# Designing a nanobody against FlgA

The target is FlgA, the flagellar basal body P-ring formation chaperone of Enterobacter.

Target sequence: MTQVDDVVGMTVKRRIRDRQPITKHQLDMPLLVERGQRVMMVAVQNGVEARTVGEAMKKGRKGETIKVKNQSSGKVVTAVVTERGVVQTVNDSTL

Starting nanobody, numbered sequentially along the chain: QVQLVESGGGLVQPGGSLRLSCAASRSISDIEWMGWYRQAPGKERESVASHLSGGSPDYADSVKGRFTISRDNAKNTVYLQMNSLKPEDTAVYYCTTWEKSPLTRSWGQGTQVTVSS

The two are predicted to dock like this:
Amino acid sequence: MTQVDDVVGMTVKRRIRDRQPITKHQLDMPLLVERGQRVMMVAVQNGVEARTVGEAMKKGRKGETIKVKNQSSGKVVTAVVTERGVVQTVNDSTL
Amino acid sequence: QVQLVESGGGLVQPGGSLRLSCAASRSISDIEWMGWYRQAPGKERESVASHLSGGSPDYADSVKGRFTISRDNAKNTVYLQMNSLKPEDTAVYYCTTWEKSPLTRSWGQGTQVTVSS
Repeated sequence: MTQVDDVVGMTVKRRIRDRQPITKHQLDMPLLVERGQRVMMVAVQNGVEARTVGEAMKKGRKGETIKVKNQSSGKVVTAVVTERGVVQTVNDSTL
Repeated sequence: QVQLVESGGGLVQPGGSLRLSCAASRSISDIEWMGWYRQAPGKERESVASHLSGGSPDYADSVKGRFTISRDNAKNTVYLQMNSLKPEDTAVYYCTTWEKSPLTRSWGQGTQVTVSS
């Protein structure tokens, strides 16, 4: 029961989100964005990179996925913290 | 492509100060994001400071309270004021920006900072 349920639960999360949850090792990664911080949002679509300004809706460490509000459109998207003050939108999100 | 030229590095004793400059080949008033990175021998390049126009500067924990990023748009120059320097700050320091279309990252050649007795 516990074996199968644990494996299924983990598999479903990974298929749904296509990324790992935060691990204890990732908690040692540097904090690179803070809540409310203006960040550069980078998107890559069809080999083209685009950027815009967003607001981080929570703090984030390198590799962490956070919500970011696009300041031009007001749209909230999901992005990965890649550098200090920079996030990259995930494959399922566009700017 | 914008060209970035760092200067102001050198040899300094622990506790000393240096001011790094990054001169841009064109106006930085249109450049929204600027950053400083450093790389020590045998280590990965790491972010030291960044500033997105309209926001507050952001710093690595290891340099908070000691380093200050600033810019002077009239001189097309970005600065990194480094105070209370430690041997651990020894590295090549790079300034960097994002350019317009196509979105391209530009890097300077780097300037060496050595903190040693």

However plausible they seem, the structures and binding effects described here are computed predictions, and none is measured.

## The binder's CDR loops

Q: The starting nanobody is the first template, the best design so far on which swaps are made. It has no reliable placement on FlgA, so its contacts are unknown. What does p.Glu32Arg/p.Leu52Thr, in CDR1 and CDR2, do?

A: The pair scores below the template and is dropped. Placement remains uncertain, and the effect of reversing a charge cannot be separated from that of replacing a hydrophobic side chain.

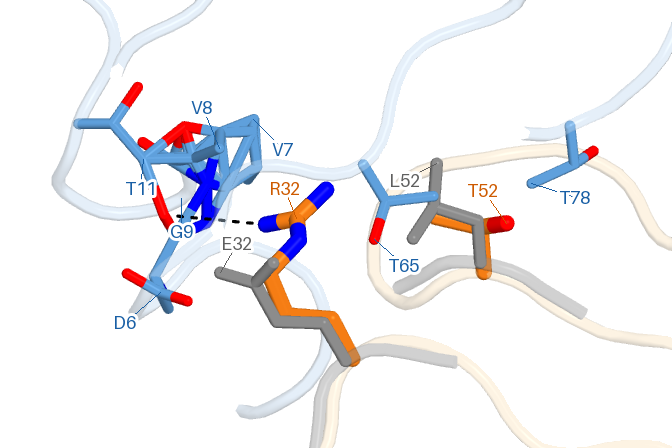
Binder p.Glu32Arg/p.Leu52Thr near target Asp6, Val7 and Thr11, with the old binder overlaid on the new pose (old side chains gray, new orange, target blue). The close-ups each come from a single predicted structure, whose polar contacts are dashed; a bond that most other predictions lack is treated as absent in the text.

Q: How does p.Ser53Asp/p.Arg105Gly fare, adding an acid to CDR2 and removing a positive charge from CDR3?

A: It is predicted to be deleterious. No trustworthy pose emerges to show which swap is responsible.

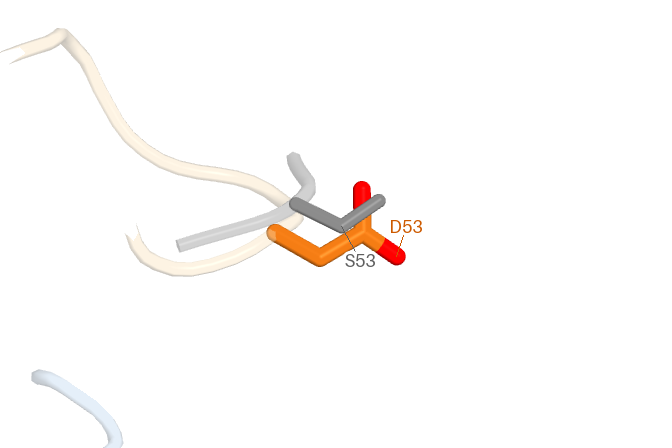
The p.Ser53Asp swap in overlay, with no target residue close enough to draw.

Q: What if the small CDR2 serine at position 50 becomes a longer, acidic residue, through p.Ser50Glu?

A: The variant is inferior by the score, so Ser50 stays. The position may prefer a small side chain, though no dependable structure supports this.

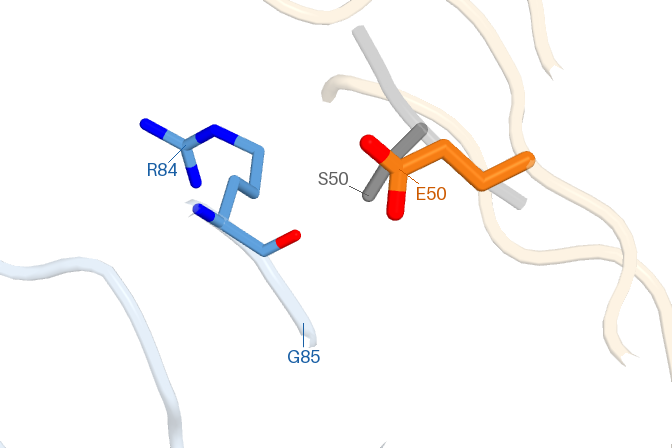
The p.Ser50Glu swap with target Arg84 and Gly85.

Q: What comes of reversing a CDR2 charge with p.Asp58Lys?

A: The swap is predicted to be damaging. The binder's position is still unsettled, so a preference for negative charge here is only a guess.

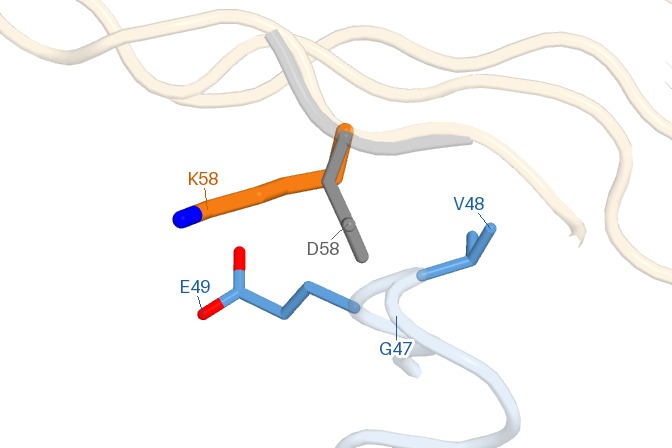
An overlay of p.Asp58Lys with target Gly47, Val48 and Glu49.

Q: In CDR3, p.Trp98Val/p.Arg105Lys removes an aromatic ring system and exchanges one basic residue for another. How does it compare?

A: It scores below the template, again without a credible pose. Losing tryptophan's broad surface or arginine's guanidinium group could each matter.

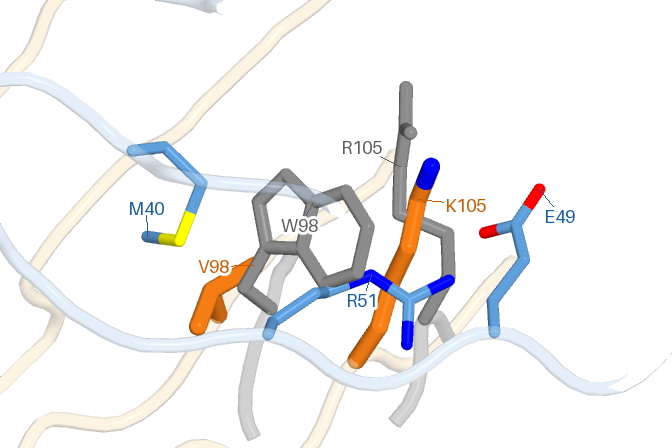
An overlay of p.Trp98Val/p.Arg105Lys with target Met40, Glu49 and Arg51.

Q: What about p.Gly55Asp/p.Leu103Ile, which replaces a flexible CDR2 glycine and moves a side-chain branch in CDR3?

A: This step is predicted to be deleterious, with no reliable contacts to explain why.

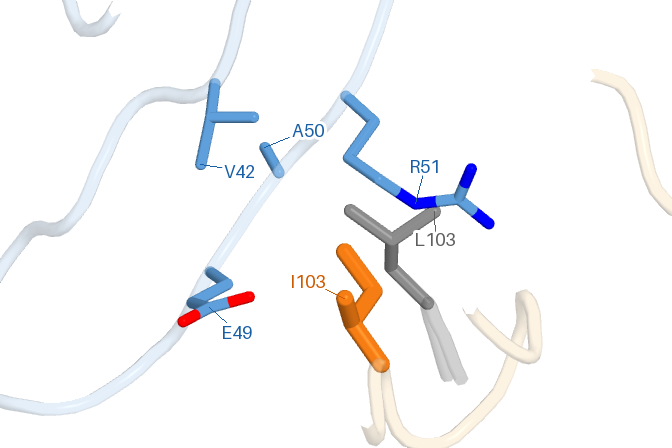
The p.Leu103Ile swap with target Val42, Glu49, Ala50 and Arg51.

Q: How does the binder respond to a bulky aromatic residue in CDR2, p.Leu52Trp?

A: By the score, tryptophan is inferior to leucine. The extra surface does not settle the binder onto FlgA.

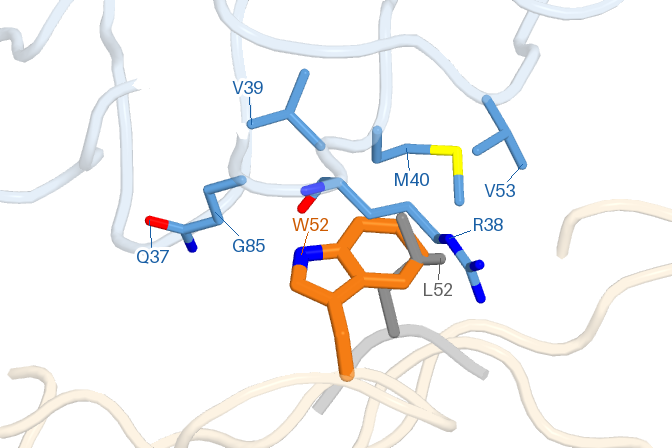
The p.Leu52Trp swap with target Arg38, Val39, Met40 and Val53.

Q: With p.Leu52Phe/p.Lys100Tyr, both CDR2 and CDR3 receive an aromatic ring. What follows?

A: The pair is predicted to be damaging, and the starting sequence remains the template. The pose is still doubtful. All three variants replacing Leu52 fall short, although only tryptophan is tested alone.

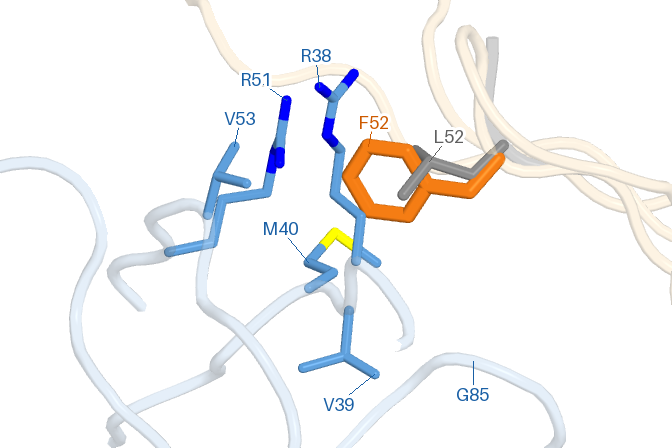
An overlay of p.Leu52Phe with target Arg38, Val39, Met40 and Arg51.

Q: What is the effect of p.Ser101Gly/p.Leu103Lys, which removes one CDR3 side chain and makes another positively charged?

A: It scores far above the template and replaces it. The binder now adopts a well-defined modelled pose, in which the backbones of Gly101 and Lys103 both hydrogen-bond to target Arg51. Glycine may let the loop bend into shape, and lysine may suit a partly exposed site better than leucine, but neither swap can be credited alone.

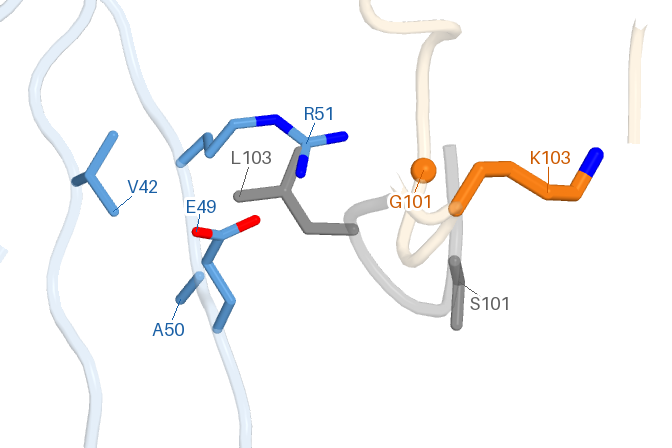
The p.Ser101Gly/p.Leu103Lys swaps with target Val42, Glu49, Ala50 and Arg51.

## Around target Arg84 and Arg51

Q: Binder Tyr59, in CDR2, hydrogen-bonds through its backbone to target Arg84, a loop residue. What does p.Tyr59Glu do?

A: It is predicted to be deleterious, so Tyr59 stays. Glu59 only grazes Arg84, and binder Ser47 stops packing against that arginine, although binder Trp33 gains a hydrogen bond to its backbone. Placing an acid near an arginine does not guarantee a salt bridge.

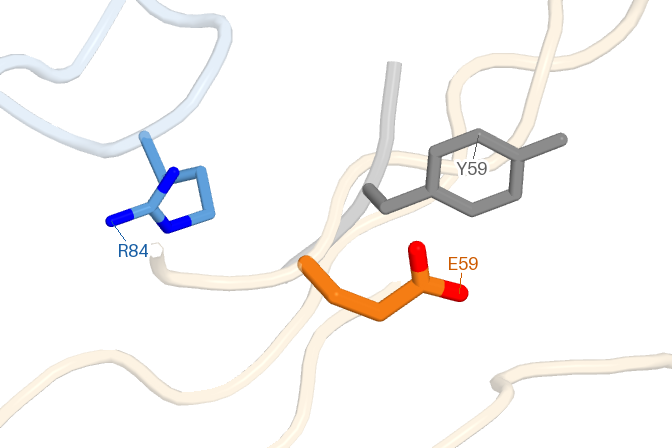
The p.Tyr59Glu swap beside target Arg84.

Q: The backbone of binder Glu99, in CDR3, hydrogen-bonds to Arg51 on a target strand. How does p.Glu99Trp fare?

A: The swap is predicted to be beneficial and joins the template. The backbone bond persists, while other contacts shift. Binder Glu32 gains a salt bridge with Arg51, binder Trp33 hydrogen-bonds to the backbone of target Arg84, and binder Trp98 rests against target Glu83. Binder Ser47 loses its packing on Arg84. The benefit therefore seems indirect: tryptophan may reshape CDR3, or removing one acid may free Arg51 to pair with another.

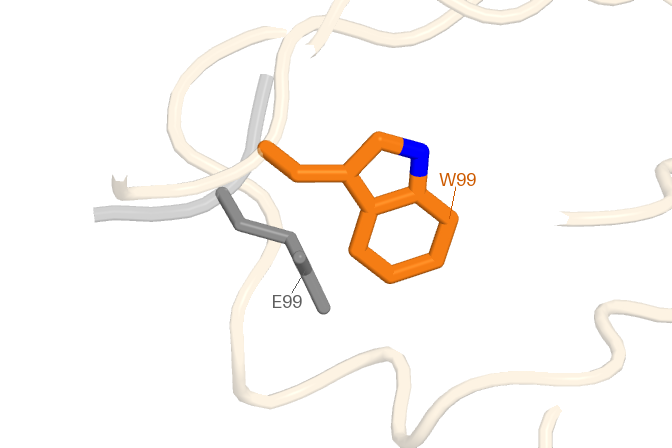
The p.Glu99Trp swap, with no target residue near enough to draw.

Q: Binder Thr104, also in CDR3, hydrogen-bonds to target Arg51. What happens with p.Thr104Val, which puts a methyl group in place of its hydroxyl?

A: The variant scores far below the template and is discarded. Val104 hardly reaches Arg51, and binder Leu52 loses contact with target Val53. Because threonine and valine are so similar in shape, the missing hydroxyl is the likely cause.

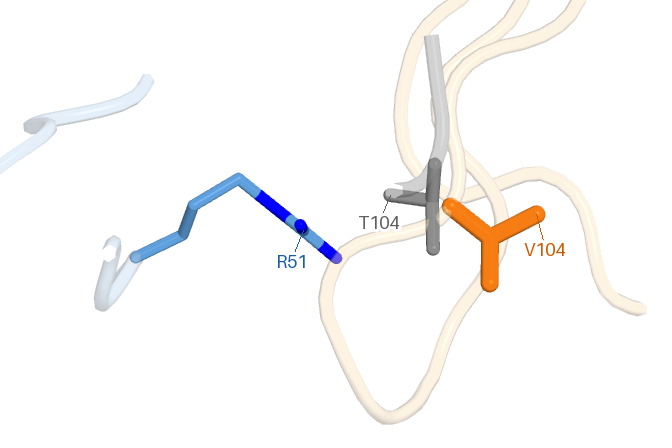
The p.Thr104Val swap beside target Arg51.

Q: Binder Tyr59 still makes its backbone hydrogen bond to target Arg84. What does the shorter acid, p.Tyr59Asp, bring?

A: It is predicted to be roughly neutral, and the template keeps tyrosine. Asp59 makes only marginal contact with Arg84, and binder Leu52 parts from target Val53. Both acids give up the backbone bond, so that loss alone cannot explain their different outcomes. They are also tested on different templates.

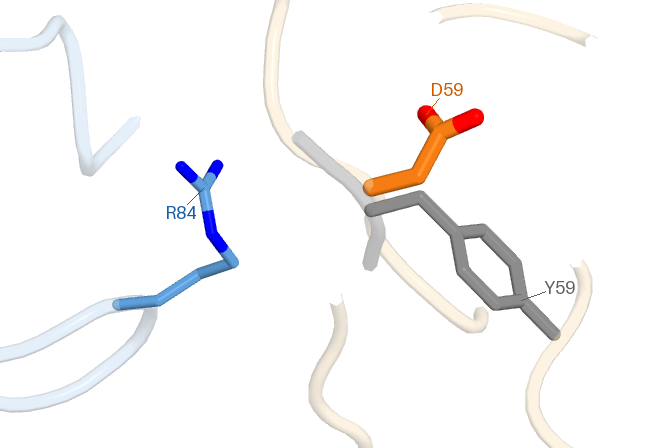
The p.Tyr59Asp swap beside target Arg84.

Q: In CDR1, binder Glu32 forms a salt bridge with target Arg51. What results from shortening it by one methylene group, with p.Glu32Asp?

A: Aspartate is inferior by the score, so Glu32 is retained. The salt bridge survives, leaving no obvious explanation in the contacts. Glutamate's longer reach may allow the same pairing with less strain.

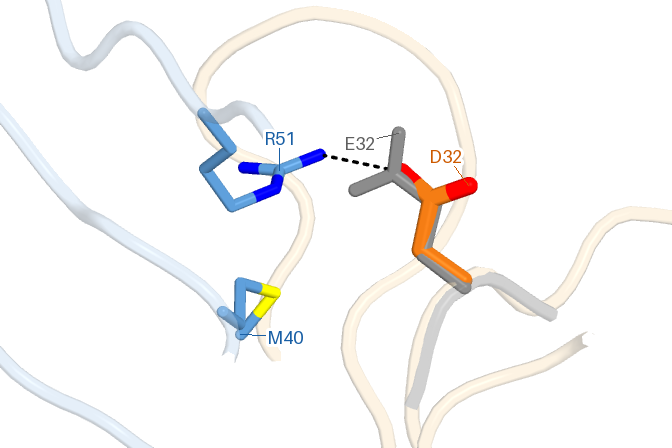
The p.Glu32Asp swap with target Met40 and Arg51.

Q: In CDR2, binder Asp58 hydrogen-bonds to target Gln37 and lies against target Arg84, forming a salt bridge with it. What results from lengthening it, with p.Asp58Glu?

A: This step is predicted to be advantageous and is carried forward. Glu58 packs against Gln37 and Arg84, but without the hydrogen bond or salt bridge. Binder Lys103 now touches target Glu49 while approaching the like-charged Arg51, and binder Leu52 loses target Val53.

These mixed changes do not readily explain the gain. The longer acid may let the binder sit more comfortably while keeping negative charge near Arg84, which would also fit the earlier result with lysine.

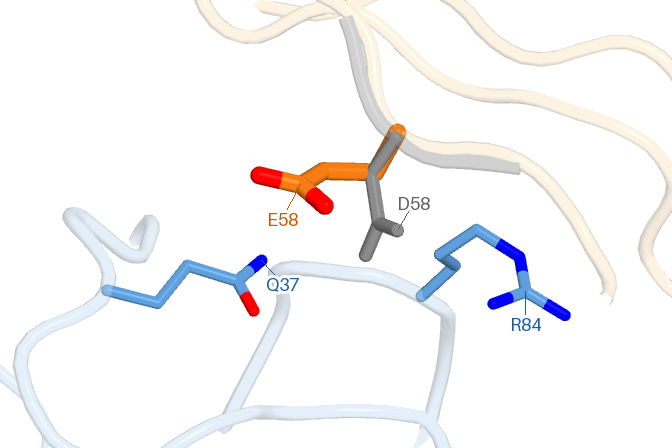
An overlay of p.Asp58Glu with target Gln37 and Arg84.

## Around target Glu83

Q: Binder Arg105, in CDR3, makes a salt bridge with Glu83 on a target strand. What does p.Arg105Pro do?

A: It is predicted to be severely damaging, and Arg105 stays. The binder can no longer be placed with confidence. Proline removes the charge and restricts the backbone, and either could be responsible. The earlier glycine and lysine variants also fit a preference for arginine, but each carries a second swap and lacks a reliable pose.

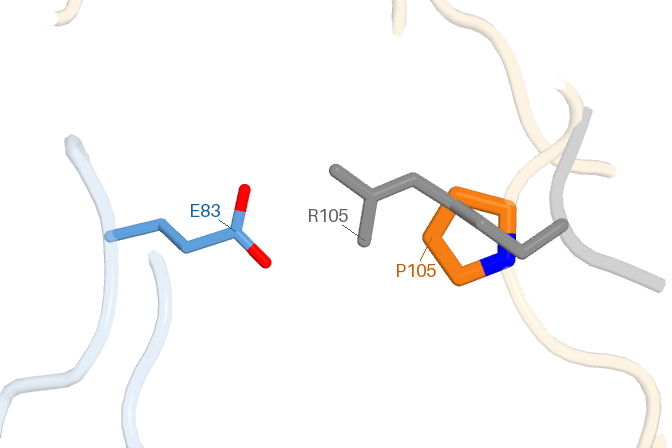
The p.Arg105Pro variant laid onto the template's pose, beside target Glu83.

## The whole interface

The best design carries p.Asp58Glu/p.Glu99Trp/p.Ser101Gly/p.Leu103Lys. It scores far above the starting nanobody, and its interface is predicted with confidence.

Final sequence: QVQLVESGGGLVQPGGSLRLSCAASRSISDIEWMGWYRQAPGKERESVASHLSGGSPEYADSVKGRFTISRDNAKNTVYLQMNSLKPEDTAVYYCTTWWKGPKTRSWGQGTQVTVSS

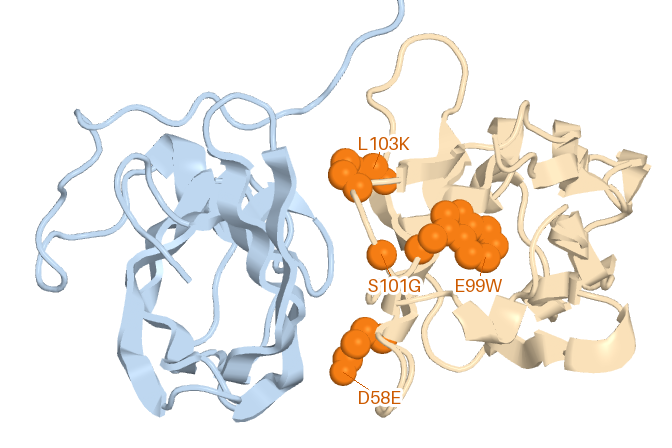
The final complex, with FlgA pale blue, the binder pale orange and side chains that differ from the start as orange spheres.

The predictions favor a binder that surrounds target Arg51 with polar partners: glutamate at position 32 and the CDR3 backbone at 99 and 101. They favor tryptophan at 99, and glycine at 101 together with lysine at 103. Threonine is strongly preferred to valine at 104, although its hydrogen bond to Arg51 is not evident in the final model.

At target Glu83, the modelled interface uses a salt bridge from binder Arg105 and a hydrogen bond from framework Tyr37. Target Arg84 takes hydrogen bonds from binder Trp33, Ser47, Ser50 and the Tyr59 backbone, with a long acid at 58 alongside. Hydrophobic packing comes from binder Trp33 and Trp98 over target Met40 and Val86, and from binder Leu52 along target Arg38, Val39 and Met40.

The predictions argue most strongly against valine at binder position 104 and proline at 105. They also disfavor a shorter acid at 32 and glutamate at 59 and, with no reliable poses to explain it, glutamate at 50, tryptophan at 52 and lysine at 58.